User: The target is N-acetylmuramoyl-L-alanine amidase from Lactobacillales, possibly just one domain: MQIGQQNIGGHWYLFSKYNGAMQTGFQNLAEYGQDKTVYYNKEGQMQYGQQAIGNHWYLFSKYNGAMQTGFQNLAEYGQNKVVYYNEKGQMQYGLTKVNQKTYYLDEVSGEVRKRSTSSRKSLVFIR

The starting minibinder is: DPSAFTDEQRAYIRVYLRRFRRLGRAGASRARLRRAIIRILRNASNLGFSRAQLRAVRRELEREQ

Folding the sequences together gives this model.
């Protein structure tokens, strides 16, 4: 019976400590001393990089699978854009307020197009 | 029959279509919808979609106009 975090055939899995059941979906690994949330697909394999889950885009570290939040430059994934992931890891679109600044995120791609430079000033286009 | 898509590619398409349909329901002009199609296809190309797969995605998006 496999339990806990296991690497099998080059893929990371998570098995229940109680009954060995393979875990899927989002999993917080704090009980293993790891301050991260990861995602296991239907086959139980930990996922990395850009992932579409449900109706949302997510980003998982290509190094350790950790779900990313905040502004992320996607150039290393072949996408020439900066996007924003909320606290749930979900890519955001449209007018989005972050730390008292308002950004315009493209309604389709999530790409940052504008940000507020200060209150009552015009939005500034970001490439 | 569209080119075979992987499960990951189908998930990508689902998210793109959802965003595209929302843009259309919000009253975006035909010109704005066309620019959105171009942007979606560029992103999909960067995710490794083949030319045949991109044609299928484009056809689906154009049907939504």
């Amino acid at each position: 019976m496999q339990i806990g975090q296991q690497n099998i055939g080059g893929h990371w899995y998570l098995f229940s400590k109680y009954n060995g059941a393979m875990q899927t979906g989002f999993q917080n690994l704090a009980e293993y001393g790891q301050d991260k949330t990861v995602y296991y697909n239907k086959e139980g394999q930990m996922q990395y990089g850009q992932q579409a889950i449900g109706n949302h885009w997510y980003l998982f570290s290509k190094y350790n699978g950790a779900m990313q939040t905040g502004f992320q430059n996607l150039a290393e994934y072949g996408q020439n854009k900066v996007v924003y992931y909320n606290e749930k890891g979900q890519m955001q679109y449209g007018l989005t307020k972050v730390n008292q600044k308002t950004y315009y995120l493209d309604e389709v791609s999530g790409e940052v197009r504008k940000r507020s430079t200060s209150s009552r000033k015009s939005l500034v286009f970001i490439r | 029959d569209p080119s075979a898509f992987t499960d990951e590619q189908r998930a990508y398409i689902r998210v793109y279509l959802r965003r595209f349909r929302r843009l259309g329901r919000a009253g975006a002009s035909r010109a704005r919808l066309r620019r959105a199609i171009i942007r979606i296809l560029r992103n999909a190309s960067n995710l490794g979609f083949s030319r045949a797969q991109l044609r299928a995605v484009r056809r689906e998006l154009e049907r939504e106009q």

Where do they meet?

Expert: The binder's first helix lies against target Ala52, Asn55 and Trp57 and reaches Tyr93, Glu107 and Val108. Its second helix also meets Trp57 and Val108, plus target loop residues Gly78, Gln79 and Asp106. All structures and binding outcomes here are computed rather than measured.

User: With the starting design as the reference, does I40L/L47A hurt binding?

Expert: Yes, predicted binding falls sharply. Binder Ile40 rests on target Val108 and Leu47 on target Trp57, but the variant cannot be placed reliably. Shrinking Leu47 may remove needed hydrophobic contact, though either substitution could be responsible.

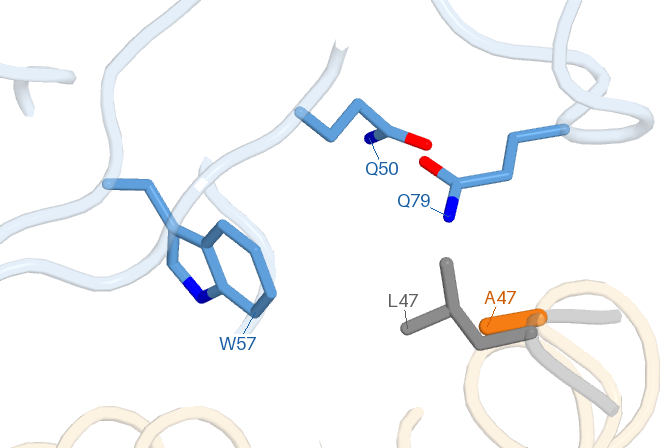
L47A beside target Gln50, Trp57 and Gln79, with the old side chain gray, the new one orange and target residues blue. Throughout, dashed lines are the polar contacts of just the one model drawn; the description keeps to bonds found in a majority of the models.

User: Is R18N a gain-of-affinity substitution?

Expert: No, predicted affinity is about unchanged. Binder Arg18 lies against target Asn55, and the shorter asparagine hydrogen-bonds to it. Binder Arg39 loses its salt bridge to target Asp106, perhaps offsetting that bond. The reference stands.

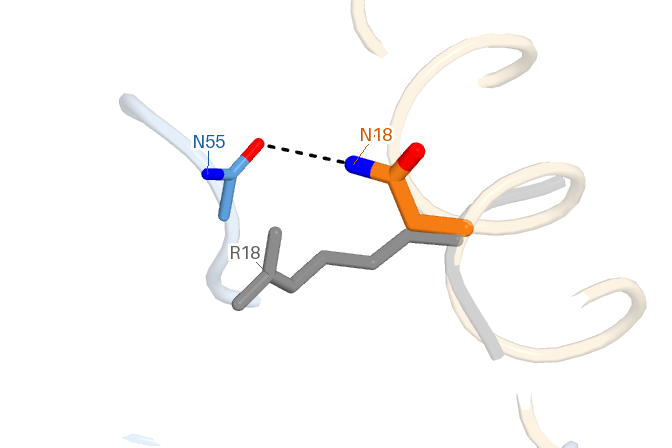
R18N beside target Asn55.

User: Would Y16F/R18N improve, impair or maintain binding?

Expert: It is predicted to improve binding and becomes the reference. Binder Phe16 keeps the tyrosine's contact with target Trp57, Asn18 rests against target Asn55, and binder Arg14 and Val15 gain packing on target Gly54 and Ala52, respectively. Since R18N alone is neutral, dropping the hydroxyl beside Trp57 probably helps, by itself or together with Asn18.

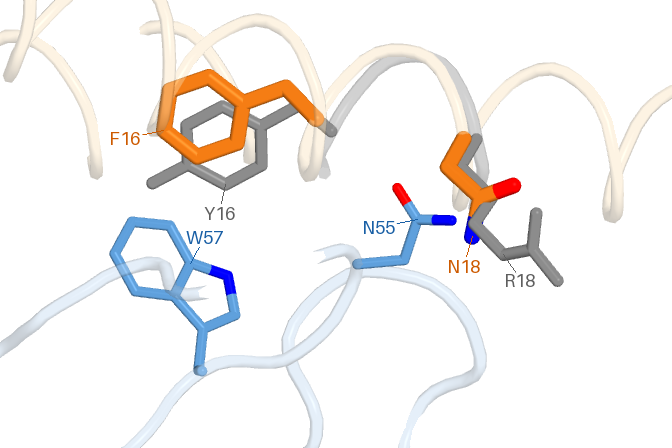
Y16F/R18N with target Asn55 and Trp57.

User: Is L47I harmful or helpful to the complex?

Expert: Harmful, the model predicts. Binder Leu47 sits against target Gln50 and Trp57, whereas isoleucine only grazes them, and binder Asn46 loses its hydrogen bond to the target Gly78 backbone. Branching closer to the backbone seems to spoil the fit.

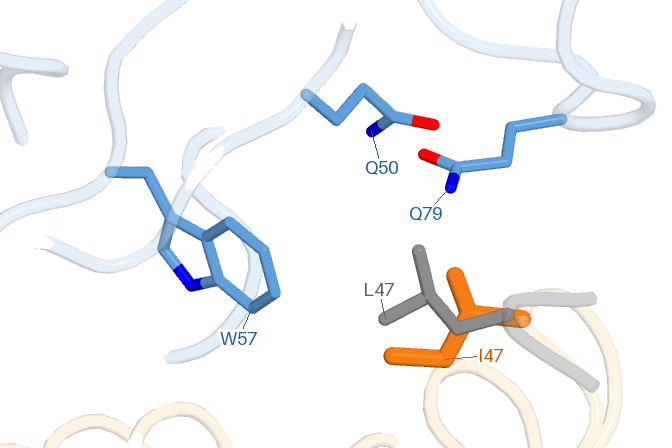
L47I with target Gln50, Trp57 and Gln79.

User: Does Y12Q hurt binding?

Expert: No, it is predicted to help, and it joins the reference. Binder Gln12 keeps the tyrosine's packing against target Ala52 and Trp57 but loses its hydrogen bond to the target Gln50 backbone. Binder Arg14 also lets go of target Gly54, so the contacts do not explain the gain.

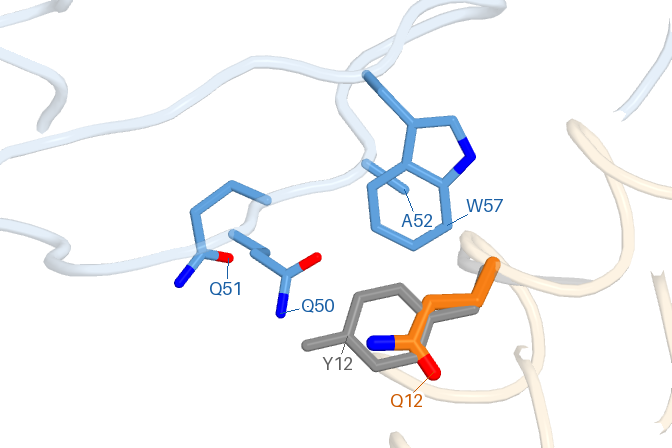
Y12Q with target Gln50, Gln51, Ala52 and Trp57.

User: Does N43D raise affinity?

Expert: No, it greatly reduces predicted affinity. Binder Asn43 hydrogen-bonds to target Gln79, while aspartate bonds to target Trp57 in a different binding orientation. Aspartate adds a negative charge and cannot donate a side-chain hydrogen bond, and either might unsettle the original arrangement.

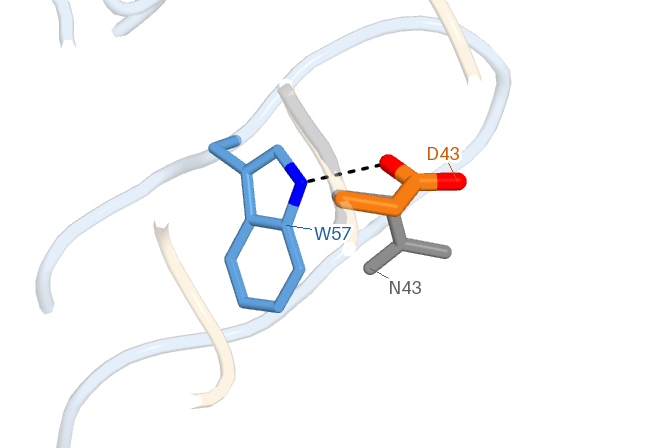
N43D beside target Trp57.

User: What is the estimate for E8D/V15I?

Expert: It is expected to maintain binding, so the reference stays. Binder Glu8 only brushes target Gln51, and aspartate makes no lasting contact. Binder Ile15 keeps valine's contacts with target Asn55 and Trp57 and adds Ala52 and His56, without a net benefit for the pair.

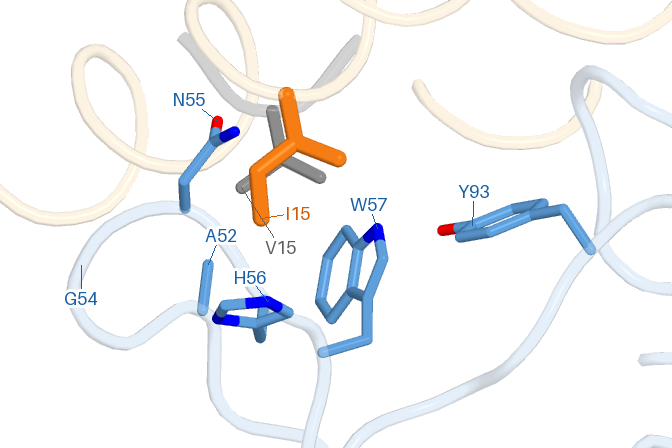
V15I with target Ala52, Gly54, Asn55, His56, Trp57 and Tyr93.

User: Is R19K/A36L harmful or helpful?

Expert: Very harmful in the prediction, which finds no dependable placement. In the reference, binder Arg19 lies against target Tyr93 and Val108 and holds target Glu107 by a salt bridge and a backbone hydrogen bond. Binder Ala36 touches target Val108. Lysine may fail to reproduce that network, or leucine may crowd Val108.

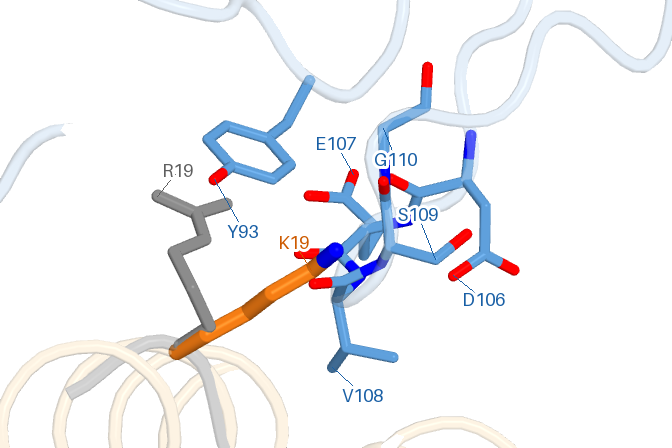
R19K with target Tyr93, Asp106, Glu107, Val108, Ser109 and Gly110.

User: Does E8K hurt binding?

Expert: Yes, modelled binding is much weaker, and the binder docks differently. Binder Glu8 scarcely reaches target Gln51 and lysine has no stable partner, so direct contacts do not explain it. Charge may matter, since aspartate is tolerated here alongside V15I.

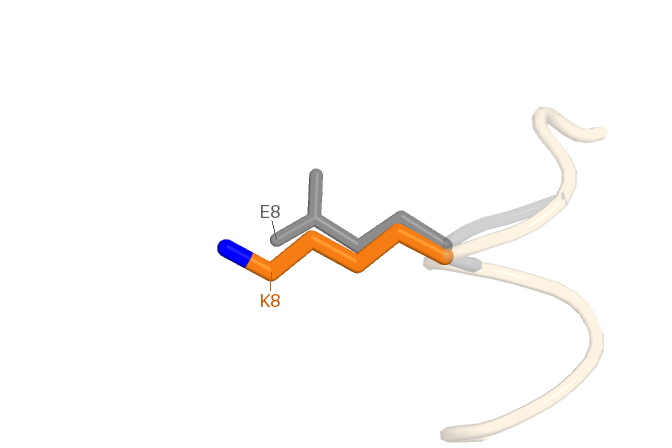
E8K, with no target residue close enough to draw.

User: Is L23N a gain-of-affinity substitution?

Expert: No, predicted affinity drops steeply. Binder Leu23 leans on target Glu107, whereas asparagine holds no contact and the binder adopts another orientation. A shorter, polar side chain probably covers the nonpolar part of that glutamate poorly.

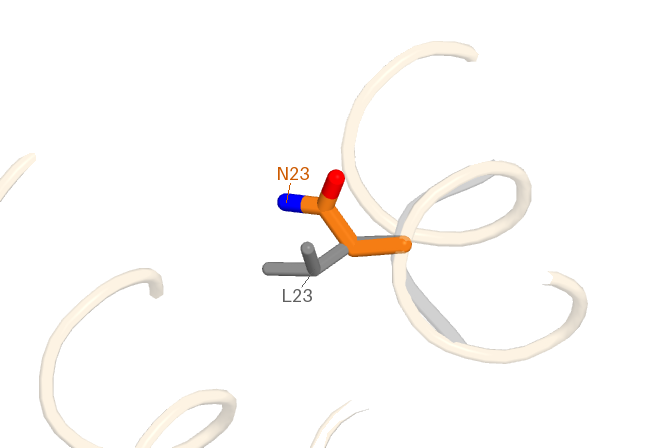
L23N, with no target residue in drawing range.

User: Would F20I improve, impair or maintain binding?

Expert: It is predicted to impair binding severely. Binder Phe20 only skims target Val108, and isoleucine makes no consistent contact. Yet binder Phe16 loses target Trp57, and binder Ala36 and Ile40 lose target Val108, despite new packing around target Ala52 and His56. The ring may brace the helices so these neighbors can reach their partners.

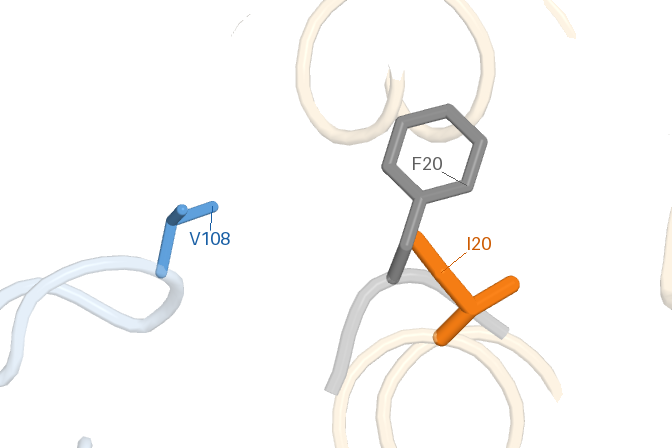
F20I beside target Val108.

User: Is R19K/A36K harmful or helpful?

Expert: It is predicted to be very harmful. The binder sits differently, and neither lysine keeps hold of the target, so the Arg19 network and the Ala36 contact are gone. R19K is shared with the earlier pair, but both pairs also enlarge Ala36, leaving the cause open.

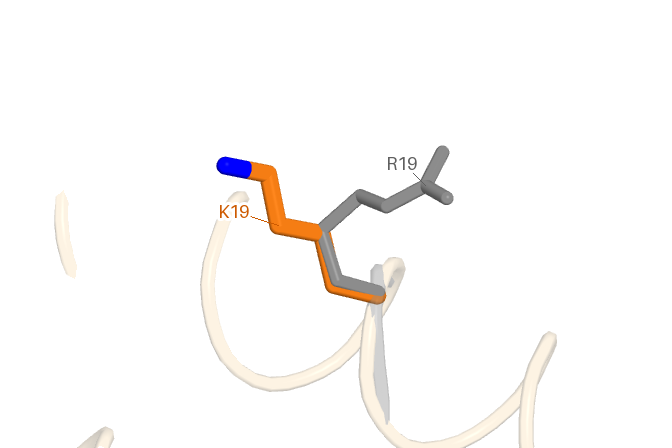
R19K, with no target residue near enough to show.

User: Does I40V hurt binding?

Expert: No, predicted binding is essentially unchanged, and the reference keeps Ile40. Valine still rests on target Val108, so a smaller hydrophobic side chain appears sufficient. Binder Asn43 moves its hydrogen bond from target Gln79 to Lys81.

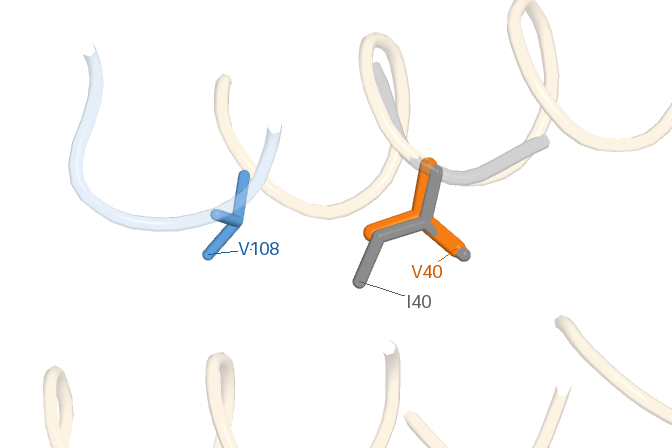
I40V beside target Val108.

User: Does Q12L/A36D raise affinity?

Expert: No, computed affinity is far lower. The binder shifts, and position 12 loses target Ala52 and Trp57 while position 36 loses target Val108. Binder Val15 and Phe16 also leave Trp57. Placing a charge against nonpolar Val108 is a plausible cause, but Leu12 may contribute.

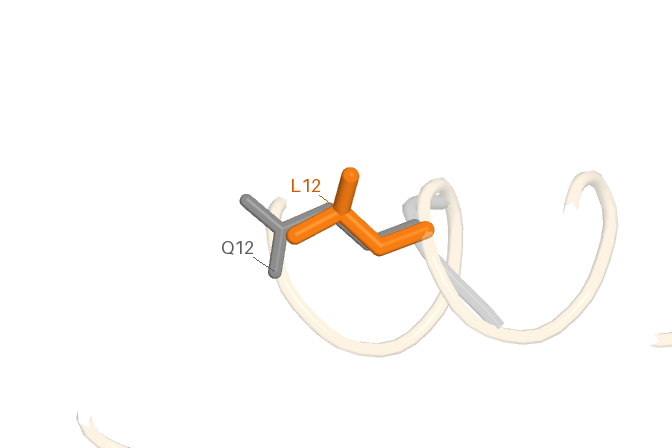
Q12L, with no target residue close enough to draw.

User: What is the estimate for A44L?

Expert: Predicted binding improves, and the substitution enters the reference. Neither alanine nor leucine makes sustained contact with the target. However, binder Phe16 gains target Val108, binder Asn18 packs against target Asn55, and binder Asn43 now bonds to target Gln79 through a backbone hydrogen bond. Leucine may act indirectly by adjusting the binder's own packing.

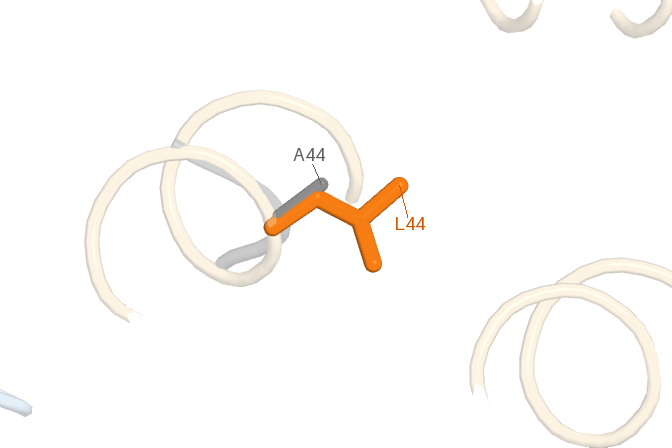
A44L, with no target residue in drawing range.

User: With Leu44 in place, is N43D harmful or helpful?

Expert: Again very harmful, by prediction. Binder Asn43 engages target Gln79 and Lys81, but aspartate bonds to target Trp57 in another orientation. Even with a lysine nearby, this position seems to prefer the neutral amide.

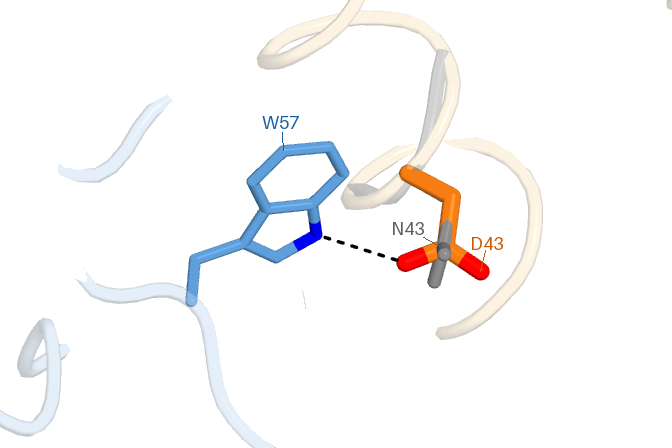
N43D near target Trp57.

User: Does E8K hurt binding in this reference?

Expert: Yes, predicted binding again falls sharply and the binder docks differently. Only a glancing contact with target Gln51 is lost at this position, so an effect of charge reversal remains an inference.

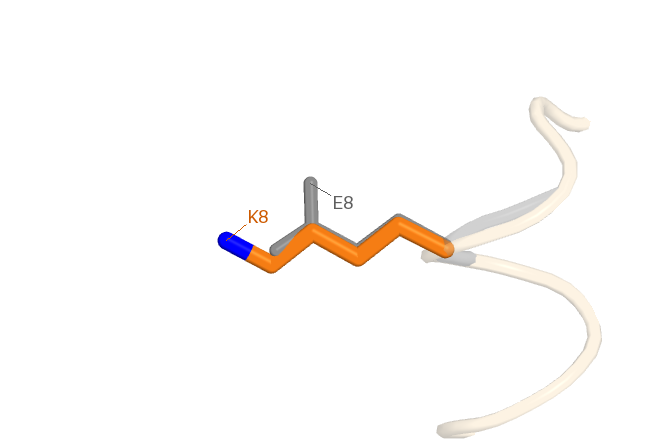
E8K, with no target residue near enough to show.

User: Which design comes out best?

Expert: The one carrying Y12Q/Y16F/R18N/A44L, with a confidently modelled interface and far better predicted binding than the start: DPSAFTDEQRAQIRVFLNRFRRLGRAGASRARLRRAIIRILRNLSNLGFSRAQLRAVRRELEREQ

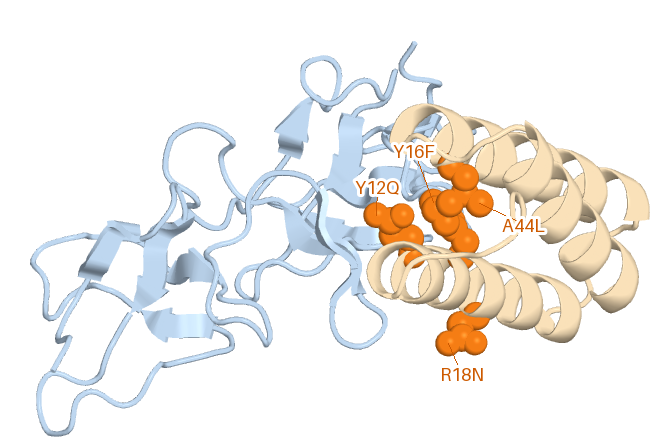
The whole final complex, with the target pale blue, the binder pale orange and side chains that differ from the start as orange spheres.

User: What does this target want from a binder?

Expert: The predictions favor covering two hydrophobic target residues. Trp57 takes binder Gln12, Val15, Phe16 and Leu47, with glutamine preferred to tyrosine at 12 and leucine to isoleucine at 47. Val108 takes binder Phe16, Ala36 and Ile40, where valine also serves. Binder Phe20 and Leu44 appear to supply supporting bulk.

Around these, the modelled interface pairs binder Arg19 and Leu23 with target Glu107, and binder Arg39 with target Asp106 and Glu111. Neutral amides suit the polar edges: binder Asn18 meets target Asn55, while binder Asn43 and Asn46 engage target Gly78, Gln79 and Lys81 between them.

The predictions argue against binder Lys8, Ile20, Asn23, Asp43 and Ile47. Replacing Arg19, or putting a large or charged side chain at 36, also looks risky, although those substitutions appear only in pairs.